# Nanobody edits at a loop-rich face of a Mg chelatase-related protein

The target is the Mg chelatase-related protein C-terminal domain-containing protein from unclassified Cyanobacteriota.

Target sequence: MIEFPLPTAAARQTLWQQAIPADLNLDRQVRWARLAKLPLSGGEIMALAQTAIALAQQSDPPLLTLAHLKQSLALHQPGLAWPSQRKPPPHP

Starting nanobody, the first reference: QVQLVESGGGLVQAGGSLRLSCAVSGRTDSLSFVGWFRQAPGKEREFVAGIDLDDGTTYVADSAKGRFTISRDNAKNSVYLQMDSLKPEDTALYYCAAAYRSLGFEPDRAKYYHYWGQGTQVTVSS

The two are predicted to dock like this:
Amino acid sequence: MIEFPLPTAAARQTLWQQAIPADLNLDRQVRWARLAKLPLSGGEIMALAQTAIALAQQSDPPLLTLAHLKQSLALHQPGLAWPSQRKPPPHP
Amino acid sequence: QVQLVESGGGLVQAGGSLRLSCAVSGRTDSLSFVGWFRQAPGKEREFVAGIDLDDGTTYVADSAKGRFTISRDNAKNSVYLQMDSLKPEDTALYYCAAAYRSLGFEPDRAKYYHYWGQGTQVTVSS
Repeated sequence: MIEFPLPTAAARQTLWQQAIPADLNLDRQVRWARLAKLPLSGGEIMALAQTAIALAQQSDPPLLTLAHLKQSLALHQPGLAWPSQRKPPPHP
Repeated sequence: QVQLVESGGGLVQAGGSLRLSCAVSGRTDSLSFVGWFRQAPGKEREFVAGIDLDDGTTYVADSAKGRFTISRDNAKNSVYLQMDSLKPEDTALYYCAAAYRSLGFEPDRAKYYHYWGQGTQVTVSS
């Protein structure tokens, strides 16, 4: 059985951009570098993206938001936390 | 959700100046672009100028370069089009429009702008 290594962060960023339709509206809070921090396989990125895209279609016009991505992450990878935005904690 | 209100149109002689204003209100936090389009009678709507709300980068159509300047005032949530050296061919209904970002976004394509104002008339006489 062949195991595939996780993509690099740079490759994950490219995979996210490839998974999103070019004409889908993006909220300003959607940032590719943050998505790339999630340690996901290519298949996991595609599955997570498909769910988030479906959620985005519920608005008019369709708009992909950070909330949609967090909801999809919770569904597909319930043990994986969303990357923090706060500055690094002080060293103990 | 998002409302756009244009003002500042009017009648001006050739060589004159006008400043158009676009007041943007409602749920504006997700918007990434504001653009100005114009439509003369019997012609297609055309892009005039636009501004990226994140970094302030401006885009100006070739027909307006050197004559028109777009700017924003974040405190008033407003975008302005300064039109100098006006010509009779600038006569048109001017629309303010707003857009979200997308991977394929092109600032000069009307199809990417979801919210539109009612327009303000600019008439340039000789």

The complexes described here are computer models, and every binding outcome is a prediction drawn from them, not a measurement. Residues are numbered sequentially along each chain.

## 1. S30I

This mutant replaces Ser30, in the nanobody's CDR1, with isoleucine, and it is predicted to bind much more weakly. In the reference, Ser30 hydrogen-bonds to the target's Asp27. Isoleucine has no polar group in its side chain to keep that bond, and the model no longer places the residue with confidence. The likely reason is that a greasy side chain suits a charged aspartate poorly. The reference is unchanged.

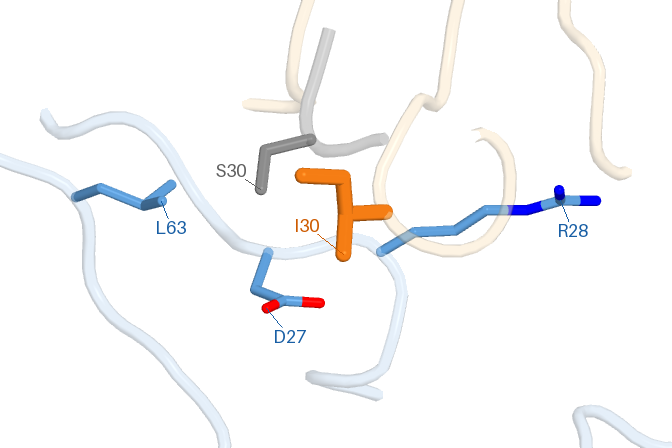
Close-up of S30I, with the old side chain in gray, the new one in orange and the target's Asp27, Arg28 and Leu63 in blue. In every panel, a dashed line is a polar contact in that particular model; only those that persist from model to model count as bonds in the text.

## 2. L31I

Next door in CDR1, Leu31 becomes isoleucine, a replacement expected to leave affinity about where it was. Leu31 only grazes the target's Arg28, and Ile31 does the same. The two side chains are equal in size and equally greasy, so little should change at the edge of the interface. The reference stays as it was.

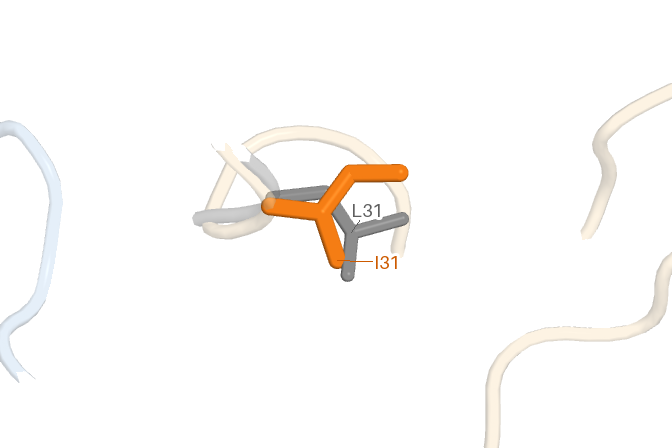
Close-up of L31I, where no target residue is close enough to be drawn.

## 3. S32P/Y112R

Two replacements come together here: Ser32 in CDR1 becomes proline, and Tyr112 in CDR3 becomes arginine. The pair is predicted to be harmless, with no real gain or loss. Pro32 rests more firmly against the target's Arg28 than Ser32 did, and Arg112 reaches the fringe of Asp23 and Asn25, where Tyr112 had no steady contact. Against that, the nanobody's Ser102 loses its packing on Asp23. These small shifts may offset one another, but the model cannot separate the two edits. Neither is kept.

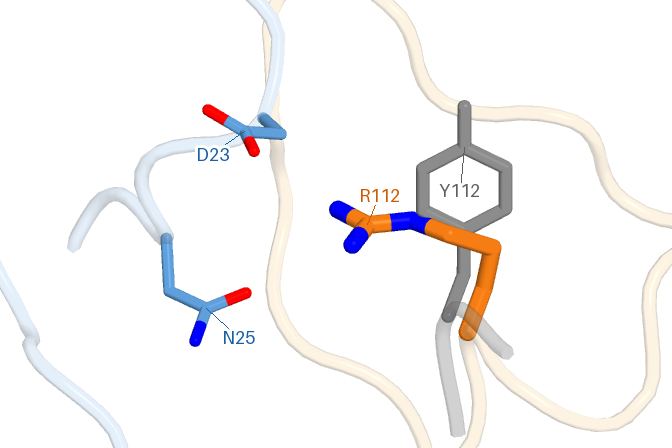
Close-up of Y112R, with the target's Asp23 and Asn25.

## 4. L103I/G104S

In the middle of CDR3, Leu103 becomes isoleucine and Gly104 becomes serine. Together they are predicted to stabilize the complex. Ile103 keeps all the contacts of Leu103: packing on the target's Gln17, Ile20, Ala22 and Trp32, and a backbone hydrogen bond with Ala22. Ser104 keeps glycine's backbone bond with Ala22 and adds a side-chain hydrogen bond to the backbone of the same residue, as well as packing on it. Elsewhere, Ser30 now packs on Asp27, and Asp54 in CDR2 forms a salt bridge with Arg31.

The new contacts at Ser104 are a plausible source of the gain, though the paired edits leave the credit shared. Both replacements are carried forward, and this mutant becomes the reference.

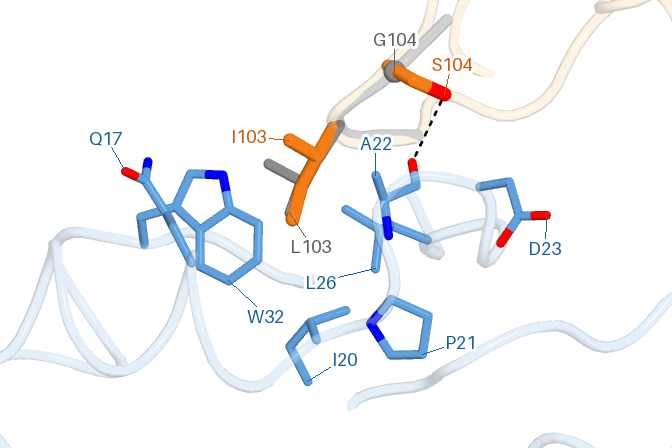
Close-up of L103I/G104S, with the target's Gln17, Ile20, Pro21, Ala22, Asp23, Leu26 and Trp32.

## 5. I103P

Ile103 now becomes proline, and the complex is predicted to be strongly destabilized. Pro103 still touches the target's Ala22 and Trp32, but it loses Gln17, Ile20 and the backbone hydrogen bond with Ala22. Proline's ring restricts the backbone and offers a different shape from isoleucine's branched chain, which probably explains the poorer fit. Ile103 remains in the reference.

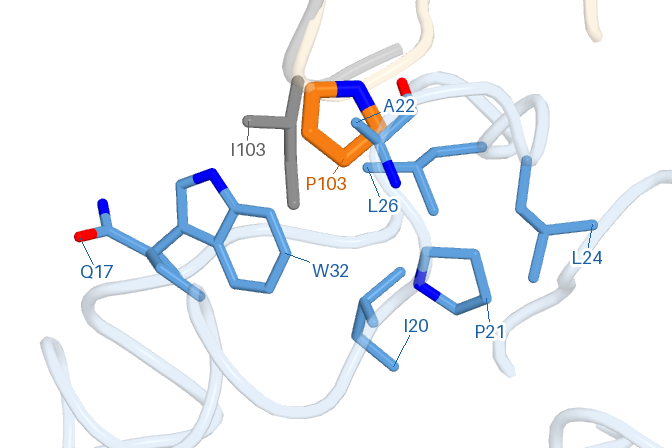
Close-up of I103P, with the target's Gln17, Ile20, Pro21, Ala22, Leu24, Leu26 and Trp32.

## 6. Y115W

Tyr115, near the end of CDR3, is replaced by tryptophan, and the mutant is expected to be a weaker binder. The contacts give no clear reason. Trp115 actually packs on the target's Pro61, which Tyr115 only brushed, while Ser30 loses its packing on Asp27 at the other side of the interface. One more aromatic contact evidently does not guarantee a better prediction. Tyr115 stays.

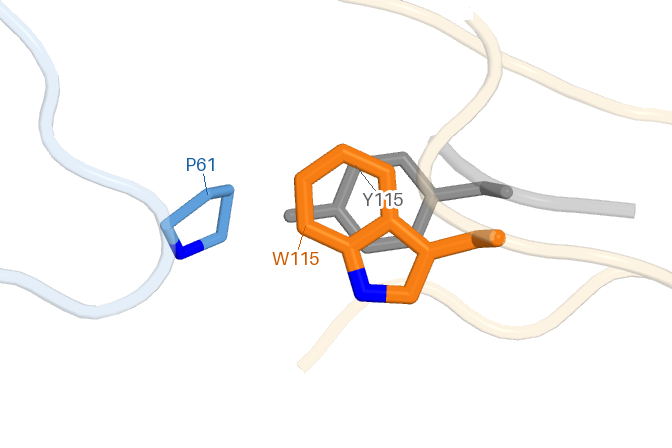
Close-up of Y115W, with the target's Pro61.

## 7. S32T/S102Y

Ser32 in CDR1 becomes threonine and Ser102 in CDR3 becomes tyrosine; the double mutant is predicted to bind much more weakly. In the reference, Ser102 makes a side-chain hydrogen bond to the backbone of the target's Ala22 and packs on Asp23, while Ser32 sits loosely near Leu26 and Arg28. The model finds no trustworthy placement for either new residue. Tyrosine's bulk where a small serine fitted may be part of the problem, but the edits are not separated. Both are dropped.

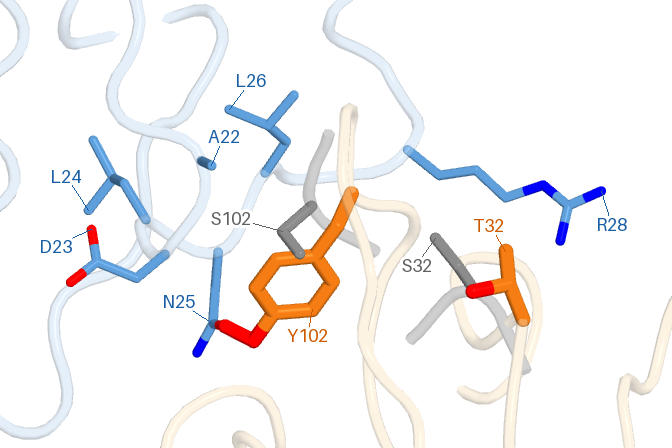
Close-up of S32T/S102Y, with the target's Ala22, Asp23, Leu24, Asn25, Leu26 and Arg28.

## 8. S32N/Y115L

Here Ser32 becomes asparagine and Tyr115 becomes leucine, a combination predicted to be severely harmful. Both original residues make only light contact, Ser32 with the target's Leu26 and Arg28, Tyr115 with Pro61. The mutant's modeled interface is too uncertain to show what replaces them, so the contacts do not explain so large a loss or assign it to one edit. The reference is unchanged.

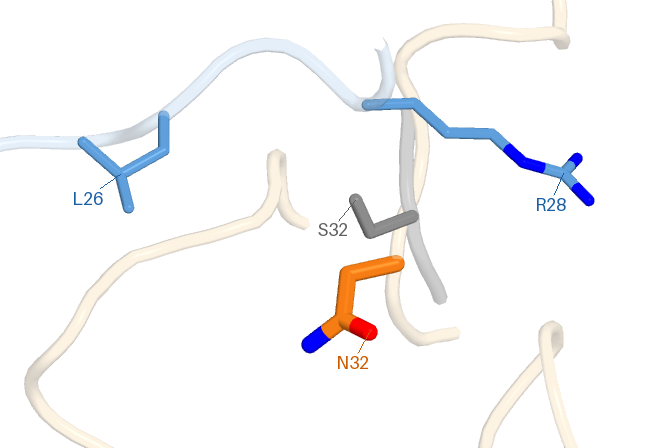
Close-up of S32N, with the target's Leu26 and Arg28.

## 9. L31F/S104K

Leu31 becomes phenylalanine and Ser104 becomes lysine, and together they are expected to reduce affinity. Phe31 still only skims the target's Arg28. Lys104 keeps the backbone hydrogen bond with Ala22 and now also packs on Asp23, but the side-chain bond that Ser104 made to Ala22's backbone is gone. Ser30 also loses its packing on Asp27. The missing serine bond may matter, and lysine's charge beside Asp23 does not make up the difference. Neither edit is kept.

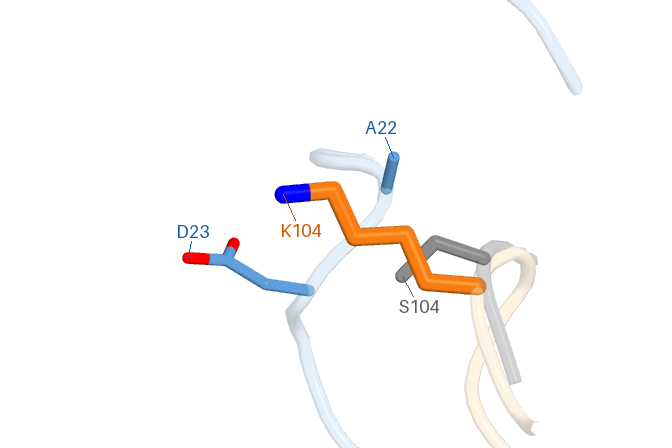
Close-up of S104K, with the target's Ala22 and Asp23.

## 10. Y100F/I103V

Two CDR3 residues change: Tyr100 to phenylalanine, which removes only a hydroxyl, and Ile103 to valine, which is one carbon shorter. Despite looking mild, the pair is predicted to bind much more weakly. Tyr100 packs on the target's Asn25, Pro61 and Leu63, and Ile103 on Gln17, Ile20, Ala22 and Trp32. Neither new residue is placed reliably. Valine may fill its site less well, but the model cannot say which edit does the damage. The reference keeps Tyr100 and Ile103.

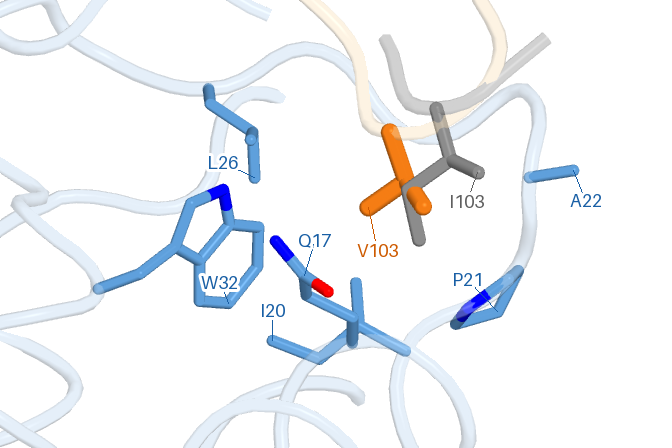
Close-up of I103V, with the target's Gln17, Ile20, Pro21, Ala22, Leu26 and Trp32.

## 11. I103A/H114R

Ile103 becomes alanine, and His114, late in CDR3, becomes arginine. This mutant is expected to be a far weaker binder. It gives up most of the greasy side chain at 103 and swaps out a histidine that hydrogen-bonds to the target's Asn25 and packs on Pro61. The model is unsure where both replacements sit. Lost greasy surface at 103 is a reasonable suspect, with arginine's contribution unknown. Neither edit is adopted.

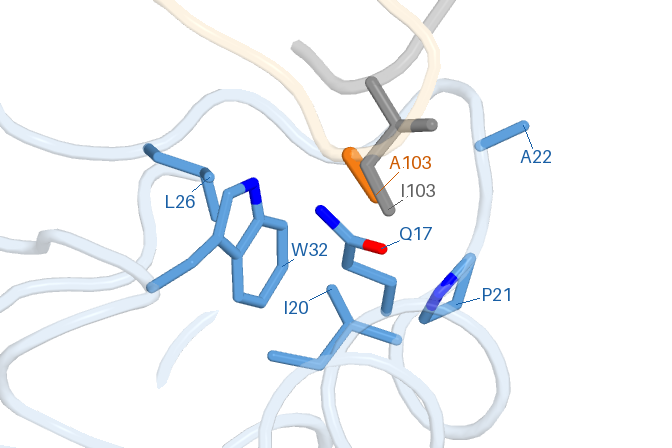
Close-up of I103A, with the target's Gln17, Ile20, Pro21, Ala22, Leu26 and Trp32.

## 12. S30P/S32T

In CDR1, Ser30 becomes proline and Ser32 becomes threonine, and the complex is predicted to be greatly destabilized. Thr32 keeps the same light contacts with the target's Leu26 and Arg28. Pro30, by contrast, loses the hydrogen bond to Asp27, the packing there and a backbone bond with Arg28, gaining only contact with Leu63. The loss of polar contacts at position 30 probably contributes, although the edits were made together. The reference stands.

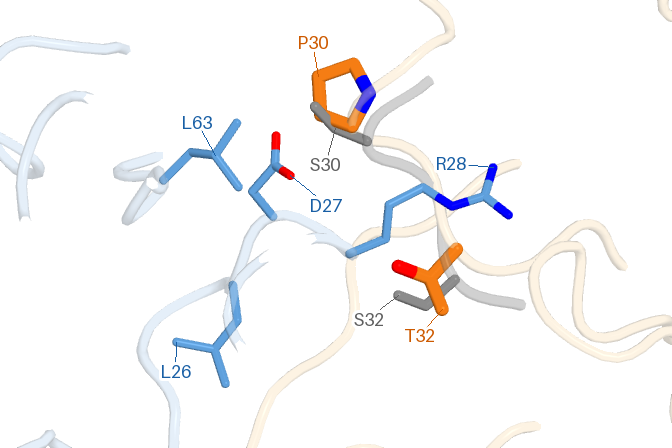
Close-up of S30P/S32T, with the target's Leu26, Asp27, Arg28 and Leu63.

## 13. Y113W

Tyr113 in CDR3 is replaced by tryptophan, and this single change is predicted to enhance affinity. The contacts do not explain why. Neither Tyr113 nor Trp113 touches the target steadily. The neighboring His114 gains packing on Asn25, but Asp54 loses its salt bridge with Arg31, and Ser102 loses its side-chain bond to Ala22's backbone. An indirect effect on the shape of CDR3 is possible, but unproven. Y113W joins L103I/G104S in the new reference.

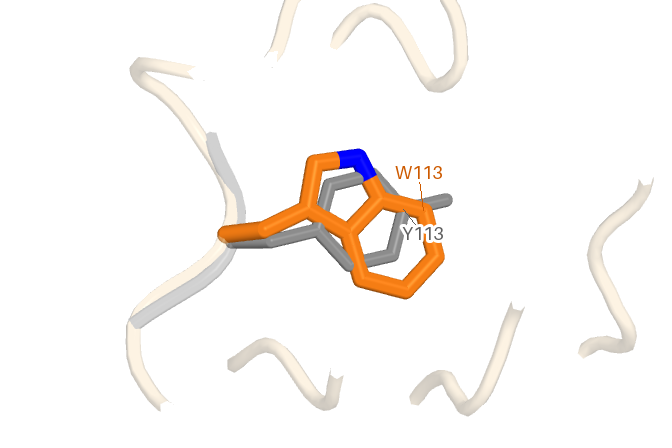
Close-up of Y113W, where no target residue is close enough to be drawn.

## 14. S104Y

Ser104 becomes tyrosine, and binding is predicted to be much weaker. Tyr104 still packs on the target's Ala22 and keeps the backbone hydrogen bond with it, yet the serine's side-chain bond to Ala22's backbone disappears. A large ring probably fits poorly where a small polar side chain sat close to the target. Ser104 is retained.

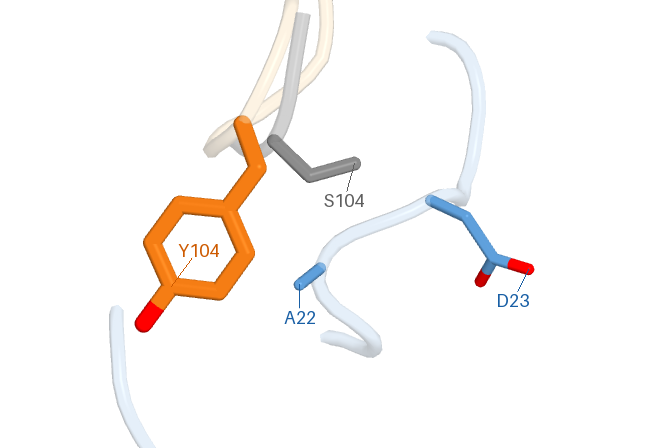
Close-up of S104Y, with the target's Ala22 and Asp23.

## 15. S30T

Ser30 becomes threonine, its closest chemical relative, and the mutant is still expected to be a weaker binder. Thr30 packs on the target's Asp27 and Leu63 but loses the hydrogen bond to Asp27, even though it carries a hydroxyl too. Leu31 also loses its backbone bond to Arg28, while Asp54 regains a salt bridge with Arg31. The extra methyl group may be enough to disturb serine's placement. Ser30 stays.

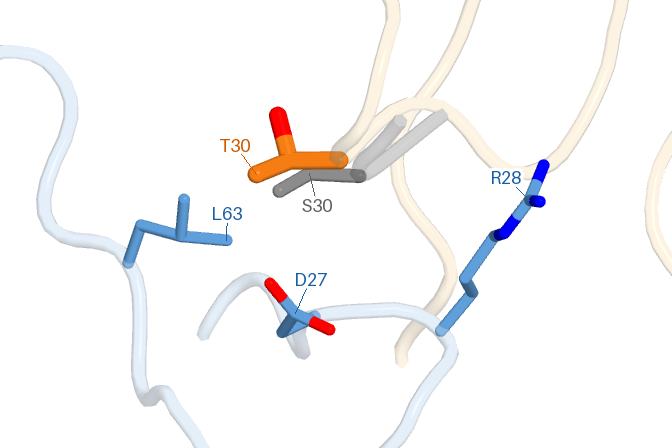
Close-up of S30T, with the target's Asp27, Arg28 and Leu63.

## 16. I103Y

Ile103 is replaced by tyrosine, a change predicted to be strongly harmful. Tyr103 holds on to Gln17 and to the backbone bond with Ala22, and it hydrogen-bonds to the target's Trp32, but it no longer packs on Ile20 or Trp32. The new polar contact does not compensate, perhaps because the larger, more polar side chain suits this greasy site less well. The reference keeps Ile103.

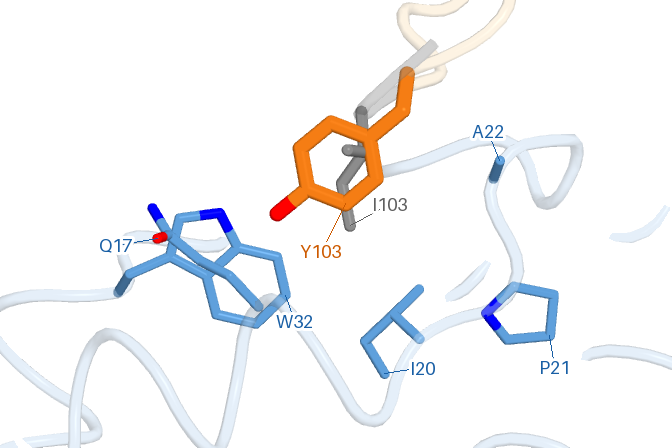
Close-up of I103Y, with the target's Gln17, Ile20, Pro21, Ala22 and Trp32.

## 17. D29S

Asp29 in CDR1 becomes serine, and predicted binding is essentially unchanged. Both residues merely approach the target's Arg28. Although aspartate's negative charge could in principle attract arginine, it forms no salt bridge here, so little is lost with it. The edit is not carried forward.

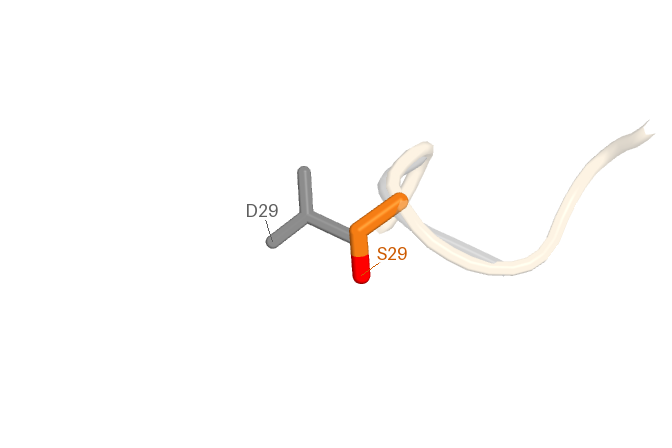
Close-up of D29S, where no target residue is close enough to be drawn.

## 18. S32E/I103V

Ser32 becomes glutamate and Ile103 becomes valine, and the double mutant is predicted to bind more weakly. Glu32 packs on the target's Arg28 and forms a salt bridge with Arg31, as opposite charges should. Asp54, however, exchanges its salt bridge with Arg28 for one with Arg31. Val103 keeps Ala22 and Trp32 but loses Gln17 and Ile20. That reduced greasy contact may outweigh the added charge pairing, though the edits cannot be judged separately. The reference is unchanged.

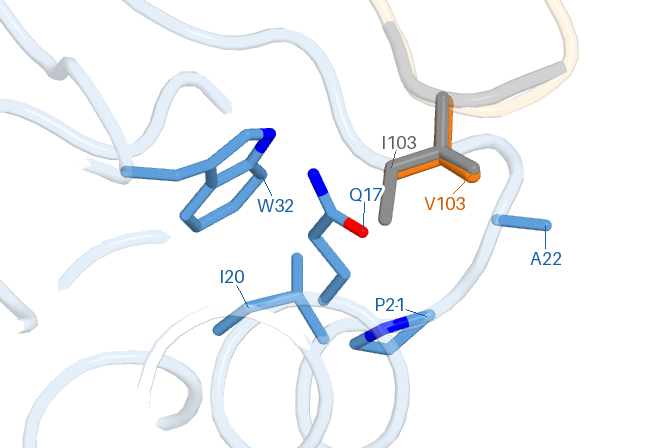
Close-up of I103V, with the target's Gln17, Ile20, Pro21, Ala22 and Trp32.

## The final design

The overall best design is the starting nanobody with L103I, G104S and Y113W, and it is predicted to bind more tightly than the start.

Final sequence: QVQLVESGGGLVQAGGSLRLSCAVSGRTDSLSFVGWFRQAPGKEREFVAGIDLDDGTTYVADSAKGRFTISRDNAKNSVYLQMDSLKPEDTALYYCAAAYRSISFEPDRAKYWHYWGQGTQVTVSS

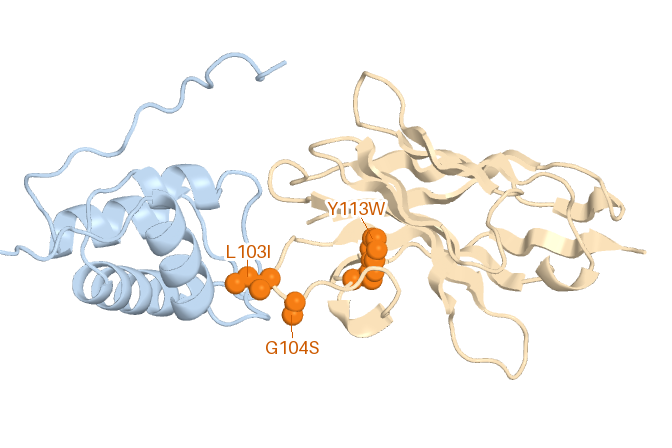
The whole final complex, with the target in pale blue, the nanobody in pale orange and the side chains that differ from the start as orange spheres.

## What this target wants from a binder

The predictions favor a CDR3 centered on position 103, with a medium-sized, greasy side chain against the target's Gln17, Ile20, Ala22 and Trp32. Isoleucine serves well there. Proline and tyrosine are each predicted to be strongly harmful on their own, while alanine and valine appear only in weaker double mutants. At 104, a small polar serine beside Ala22 looks best. Tyrosine should be avoided, and lysine is doubtful.

In CDR1, position 30 favors serine, which hydrogen-bonds to the target's Asp27. Isoleucine and even threonine are predicted to weaken binding, and proline does so alongside another edit. In CDR2, Asp54 pairs its negative charge with Arg28, a sensible feature to keep, though it was never varied.

Tyr100, Ser102 and His114 also touch the target in CDR3. Changes there came only in pairs, so keeping them is caution rather than proof. Tryptophan helps at 113 but hurts at 115, and the contacts explain neither result. Positions 29 and 31, at the rim, tolerate the mild single changes tried.